# Interface mutations in a minibinder against an MSP domain-containing protein

The target was an MSP domain-containing protein from unclassified Caudoviricetes.

Target sequence: MPSMEFVILIILQGDKIIHENPGCFDIWTVNKNGKTLVTVRNTTTEEYIFEDLPIKVMSTKAPYITIRAEETS

Starting binder sequence: HDSEEELKEDLKEIEKLIRLLRRKGLIRSERQAEMFRAVLKRAREIMVEKGLSHEERKRLMRMAARRAIRKVKRAKKPPMMFLMIFWAIVMRYL

A model of the two together, with the target as the first chain:
């Protein structure tokens, strides 16, 4: 479906919002070496927003999907 | 700073835009209207956080909406593309 579930995607890293966009996204996770990695693709633009981004947690509360990314140092 | 009166005026502007979008055929259900409302309200919140005055928020909202409507209509894009285009325009000016 060209417009699947439309959400406001928010990705946080520490206290900063590093991504905030409305759209339809394919979001999937893999576990690797004890880390959760997320890949995010905008299905309308076909653009990968992140590939294998390490995350702490992902939560859904309509109309939002919120991802808390691992901090980089 | 955002006042309670300015919030009410911003919400009125959002509802005016929702009505326009219905007339243009870009909102075809109440479920769609709710999503459009959510995105427009979030954009307003960011404008407030960035320090835009009430008049600046009104001007930006109207300009972004006009451009997004035009792009969707001219390129015959799906109606939900309005939201992505509107958002991109707003964020470019912030």

All structures and effects on binding reported here came from computation, not from experiment.

## M35I, R42M and M80S

In silico, this variant's affinity declined relative to the starting design, the first incumbent. In that design, M35 on binder helix 2 lay against target F6 and P63, R42 on the same helix formed a salt bridge with target E20, and M80 on helix 4 also touched F6. The variant could not be placed on the target with confidence. Losing the charge pair and trading a hydrophobic contact for a small polar serine were both plausible, but inseparable, causes.

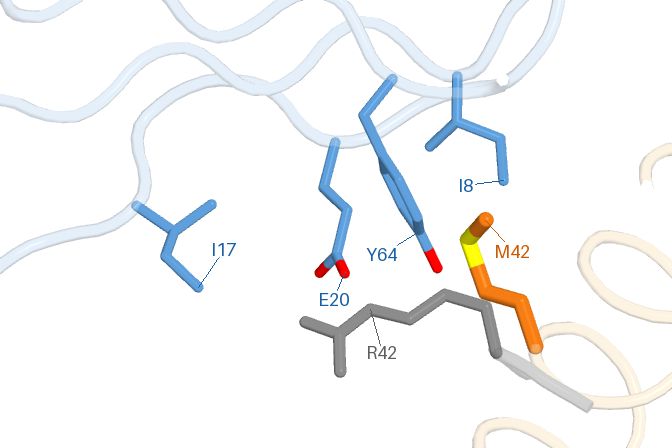
R42M near target I8, I17, E20 and Y64, with the old side chain in gray, the new one in orange and target residues in blue. The close-ups each come from a single predicted structure, whose polar contacts are dashed; the discussion ignores those that don't recur across predictions.

## A38L and M84L

The complex with this variant was predicted to be less tight than with the incumbent. Binder A38 had rested on target P63, and M84 on the target loop residues F6 and T44. No reliable binding mode emerged. Both mutations retained hydrophobicity, which suggested a problem of shape: leucine is bulkier than alanine and, unlike methionine, branched.

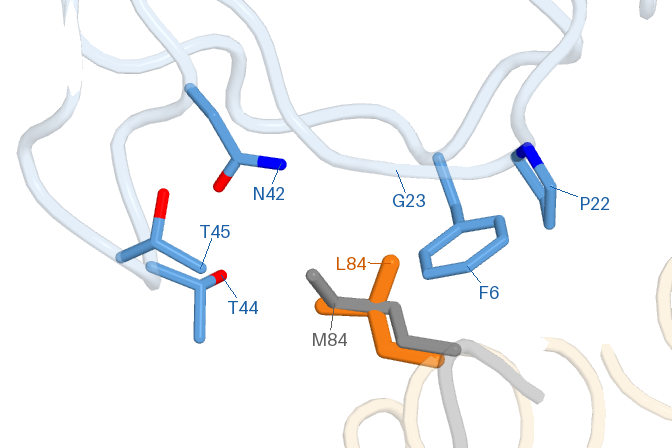
M84L near target F6, P22, G23, N42, T44 and T45.

## A38I, R42Y and L83Y

Modelled binding of the target deteriorated after these mutations, and the position of the binder became uncertain. They enlarged the side chain facing target P63, removed the charge paired with target E20, and put a phenolic ring where binder L83 had met target F6. Crowding, the lost salt bridge or both could have been responsible.

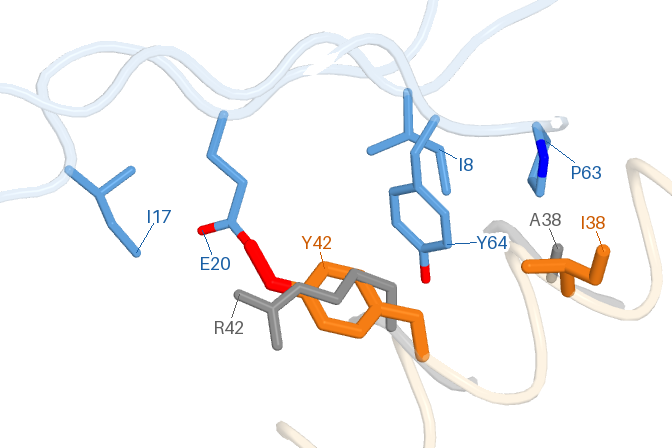
R42Y and A38I near target I8, I17, E20, P63 and Y64.

## M80L and M81E

The computed affinity of this variant was on par with that of the incumbent, which was retained. On binder helix 4, L80 preserved the contact with target F6, and E81 lay against target T44 as methionine had. Leucine apparently supplied enough nonpolar surface at 80, while the acceptance of a charge suggested that position 81 was partly exposed.

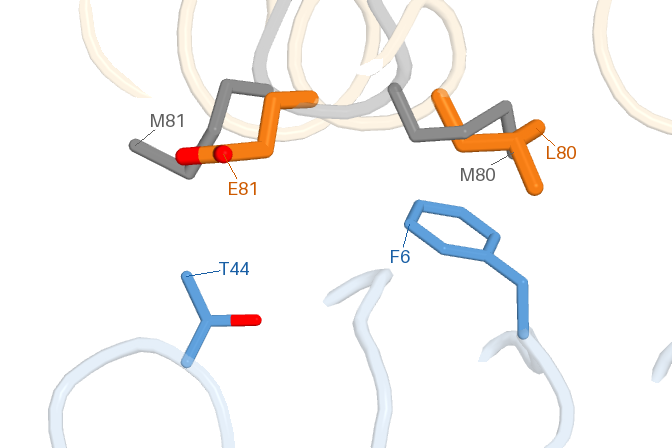
M80L and M81E near target F6 and T44.

## R42E and M84F

This variant was predicted to bind less tightly than the incumbent, and its complex could not be modelled reliably. R42E turned the binder's partner for target E20 into a like charge, which would be expected to repel it. M84F placed a rigid ring where a flexible chain had fitted against target F6 and T44, and may have added to the loss.

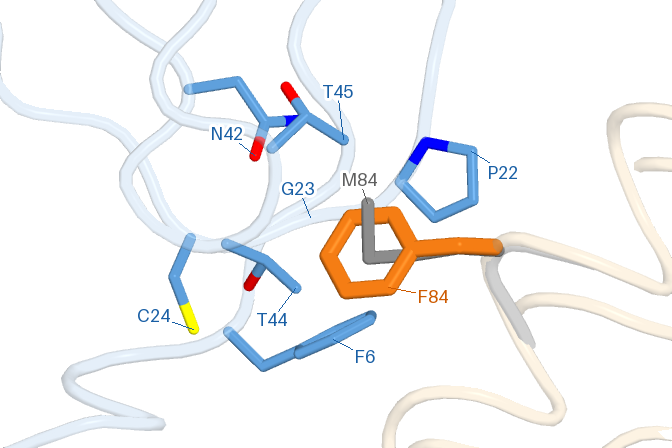
M84F near target F6, P22, G23, C24, N42, T44 and T45, with the variant superposed on the earlier design's pose.

## R42I and I46Y

Predicted binding weakened after this pair of helix 2 mutations. Binder R42 had paired with target E20, while I46, one turn further along, had only grazed it. The variant had no well-defined placement. Neither isoleucine nor tyrosine could offer the carboxylate a positive charge, a likely reason for the decline.

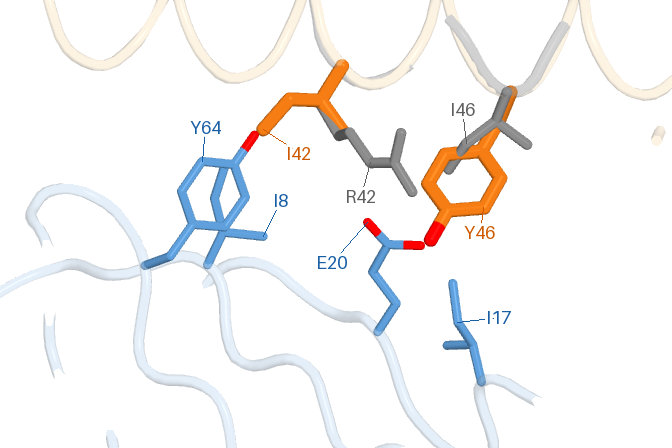
R42I and I46Y near target I8, I17, E20 and Y64, with the variant overlaid on the earlier design's pose.

## V39L and M84R

In silico, affinity fell below that of the incumbent, and no dependable complex was obtained. Binder V39 had sat against I8 and P22 on the target's strands, where a longer leucine may not have fitted. M84R also brought a charge to the site beside the target F6 ring. This was the third replacement of M84 in a weaker variant, although each had been accompanied by another mutation.

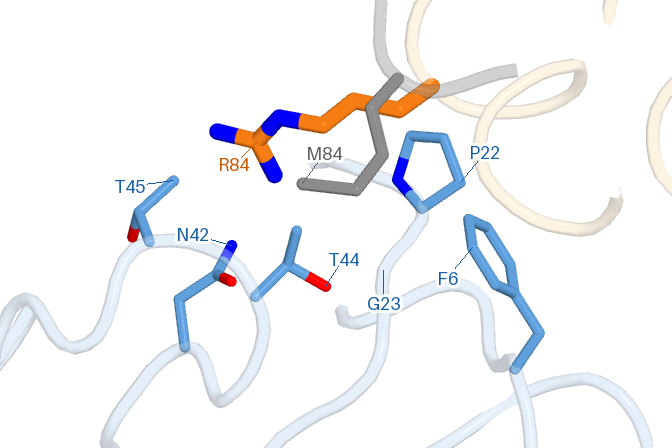
M84R near target F6, P22, G23, N42, T44 and T45.

## R42E and L83F

The modelled complex was less tight than the incumbent's, and its geometry was uncertain. The charge reversal opposite target E20 was repeated, now with an aromatic ring replacing binder L83 next to target F6. Repulsion could have sufficed to explain the result, so the cost of the larger residue at 83 remained unresolved.

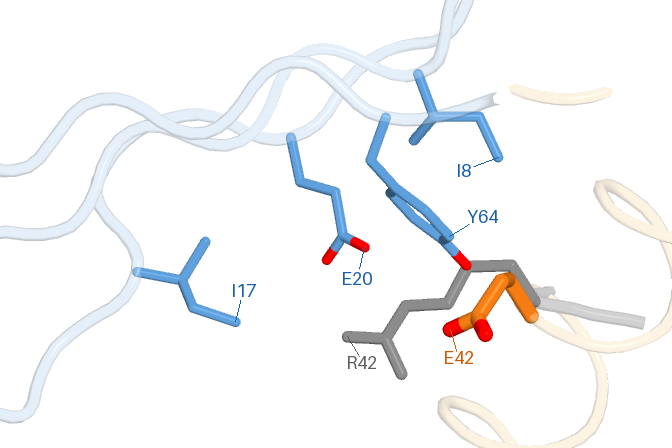
R42E near target I8, I17, E20 and Y64, with the variant superposed on the earlier design's pose.

## M35F, M80I and L83A

Predicted binding improved greatly after these mutations, and the variant became the incumbent. Binder F35 contacted target F6 and V7, whereas methionine had contacted F6 and P63. I80 kept F6 and additionally reached target G23 and C24. A83 lay against target P22 instead of F6, and the unchanged binder M84 also lost contact with F6.

The pattern suggested that the hydrophobic core of the interface had repacked, with the smaller residue at 83 perhaps making room for the new ring and for a closer approach of helix 4. That would also fit the earlier declines with tyrosine and phenylalanine at 83, but no single mutation could be credited.

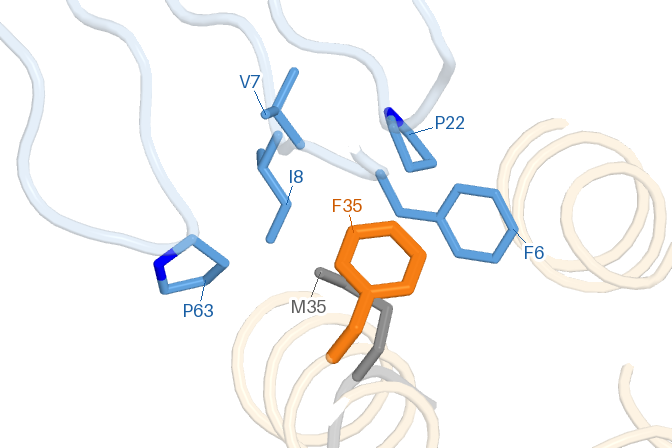
M35F near target F6, V7, I8, P22 and P63.

## Q32F and A38Y

This variant's computed affinity declined relative to the new incumbent. Binder F32 packed against target F6, which glutamine had scarcely reached, and Y38 maintained the contact with target P63. Binder F35 gained target P22 and P63, but I80 lost target G23. The contacts did not readily explain the decline, although all three enlargements of A38 had now occurred in weaker variants.

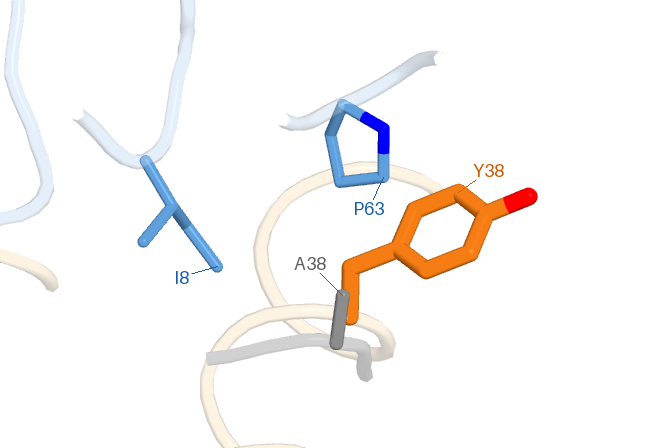
A38Y near target I8 and P63.

## I46R and Y93R

The variant was predicted to bind more tightly than the incumbent and replaced it. Where isoleucine had made only marginal contact, binder R46 formed a salt bridge with target E20, joining R42 at that carboxylate. Position 93 on helix 4 had no persistent target contact before or after. The second bridge was the more direct explanation, though an effect of R93 through overall charge or helix stability was not excluded.

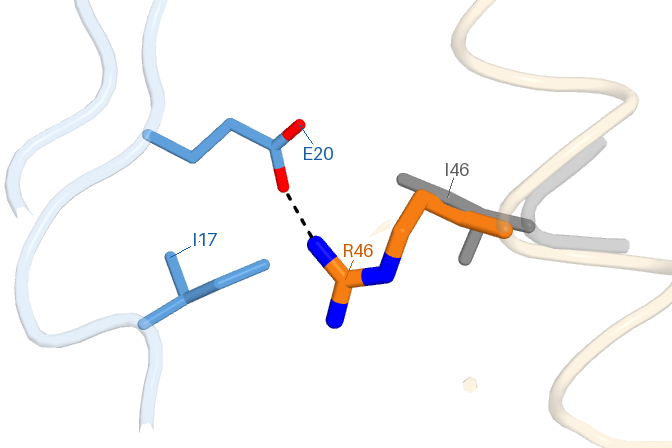
I46R near target I17 and E20.

## R42M and R46P

Modelled binding deteriorated sharply after these mutations, leaving no credible placement on the target. In the incumbent, both binder arginines had paired with target E20, and R42 had also leaned on target Y64. The variant removed both charges, and proline, which lacks a backbone amide hydrogen, may also have distorted helix 2.

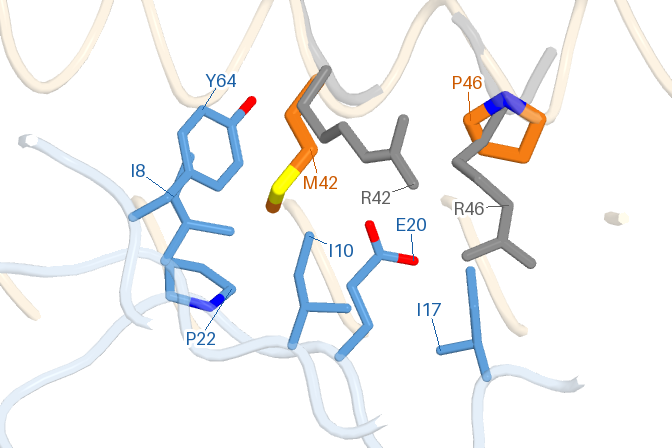
R42M and R46P near target I8, I10, I17, E20, P22 and Y64, with the variant overlaid on the earlier design's pose.

## F35H and R42F

In silico, this variant's affinity fell far below the incumbent's, and the binding mode was unresolved. Binder F35 had covered target F6, V7 and P22, a nonpolar patch probably ill suited to the smaller, polar histidine. R42F simultaneously removed a salt bridge to target E20. Keeping R46 was not enough to offset the two changes.

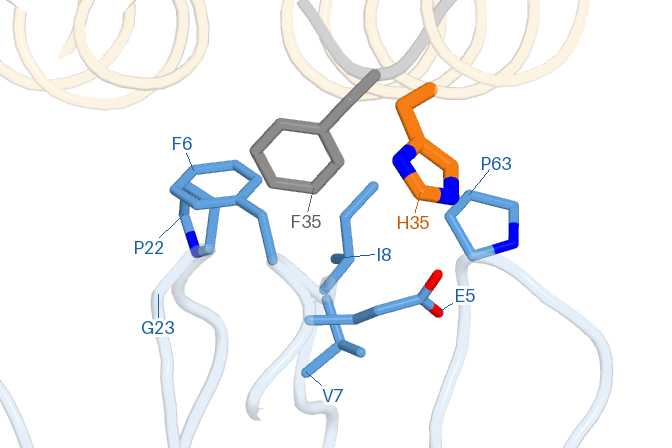
F35H near target E5, F6, V7, I8, P22, G23 and P63.

## F35W and M81L

The complex was predicted to be less tight than the incumbent's. Binder W35 retained the contacts with target F6, V7 and P22 and added a hydrogen bond to the F6 backbone, while L81 touched target T44 as methionine had. No lost contact accounted for the result. The larger indole may have strained the fit, but M81L could also have contributed.

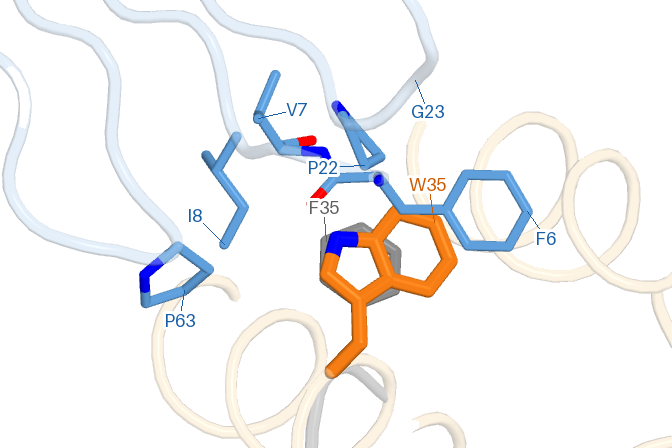
F35W near target F6, V7, I8, P22, G23 and P63.

## F36H and M47A

Computed binding improved after these helix 2 mutations, and the variant became the incumbent. Binder H36 lay against target F6, whereas phenylalanine had made no lasting target contact. Position 47 did not engage the target consistently in either form, and binder R42 added packing against target E20 to its salt bridge. Fuller enclosure of F6 was a plausible cause, but an indirect effect of M47A could not be ruled out.

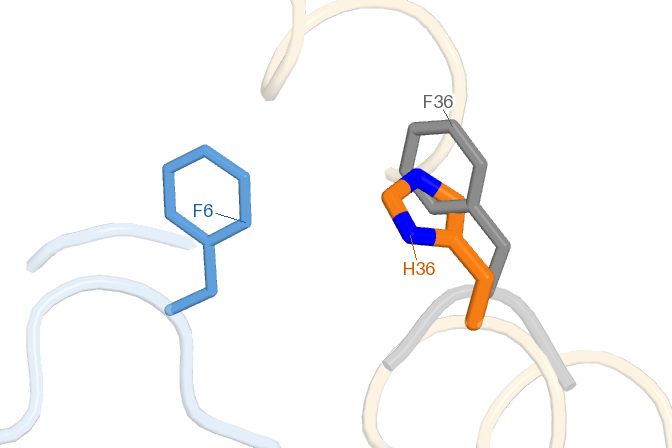
F36H near target F6.

## R42K and R46K

The predicted affinity of this variant matched that of the incumbent, which was kept. Both binder lysines formed salt bridges with target E20, and K42 packed against target Y64 rather than E20. Since every variant lacking a positive charge at 42 had fared worse, the charge appeared to matter more than the guanidinium group itself.

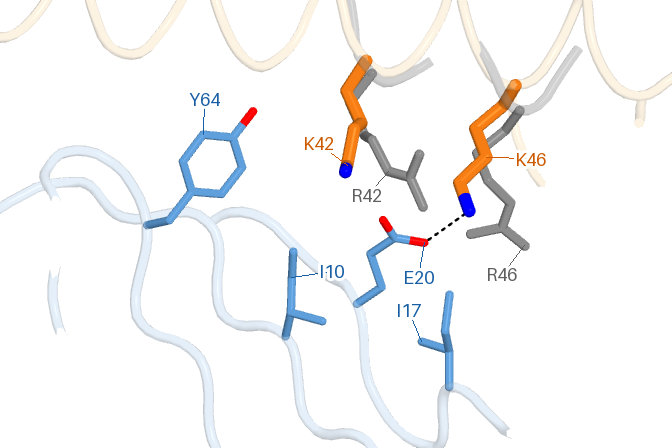
R42K and R46K near target I10, I17, E20 and Y64.

## Final design and preferences of the target

The best design carried M35F, F36H, I46R, M47A, M80I, L83A and Y93R. Its interface was modelled with confidence, and it was predicted to bind far better than the starting design.

Final binder sequence: HDSEEELKEDLKEIEKLIRLLRRKGLIRSERQAEFHRAVLKRARERAVEKGLSHEERKRLMRMAARRAIRKVKRAKKPPIMFAMIFWAIVMRRL

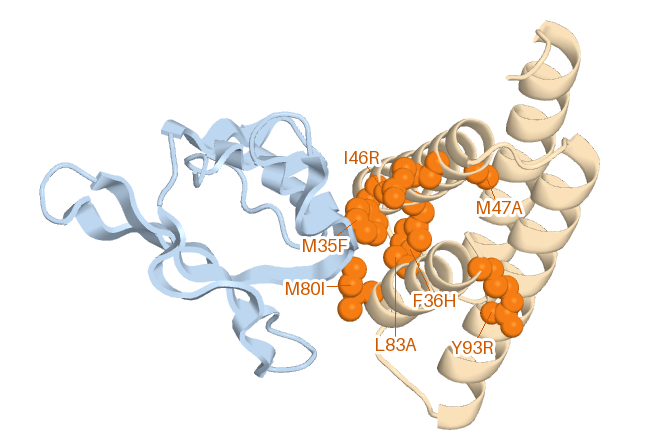
The final complex, with the target in pale blue, the binder in pale orange and side chains that differ from the start as orange spheres.

The predictions favored a closely fitted hydrophobic interface around target F6 and P22. Binder F35 was central, touching target F6, V7, I8, P22 and P63, while binder Q32, H36 and I80 also surrounded F6. Phenylalanine at 35 and isoleucine at 80 worked together with a small alanine at 83, facing target P22. Binder V39 covered target I8 and P22, A38 met P63, and flexible M84 met G23 and T44. Binder W87, never mutated, packed along target E20, N21 and P22 and hydrogen-bonded to the E20 backbone.

At target E20, the predictions favored positive charges at both binder positions 42 and 46, with arginine and lysine performing comparably. Position 81, beside target T44, appeared to tolerate glutamate.

The predictions disfavored variants with a neutral or acidic residue at 42, proline at 46, larger side chains at 38, 39 or 83, serine at 80, isoleucine, histidine or tryptophan at 35, or leucine, phenylalanine or arginine at 84. Because every variant combined mutations, these preferences were inferred, with the most repeated support for keeping a positive charge at 42 opposite target E20.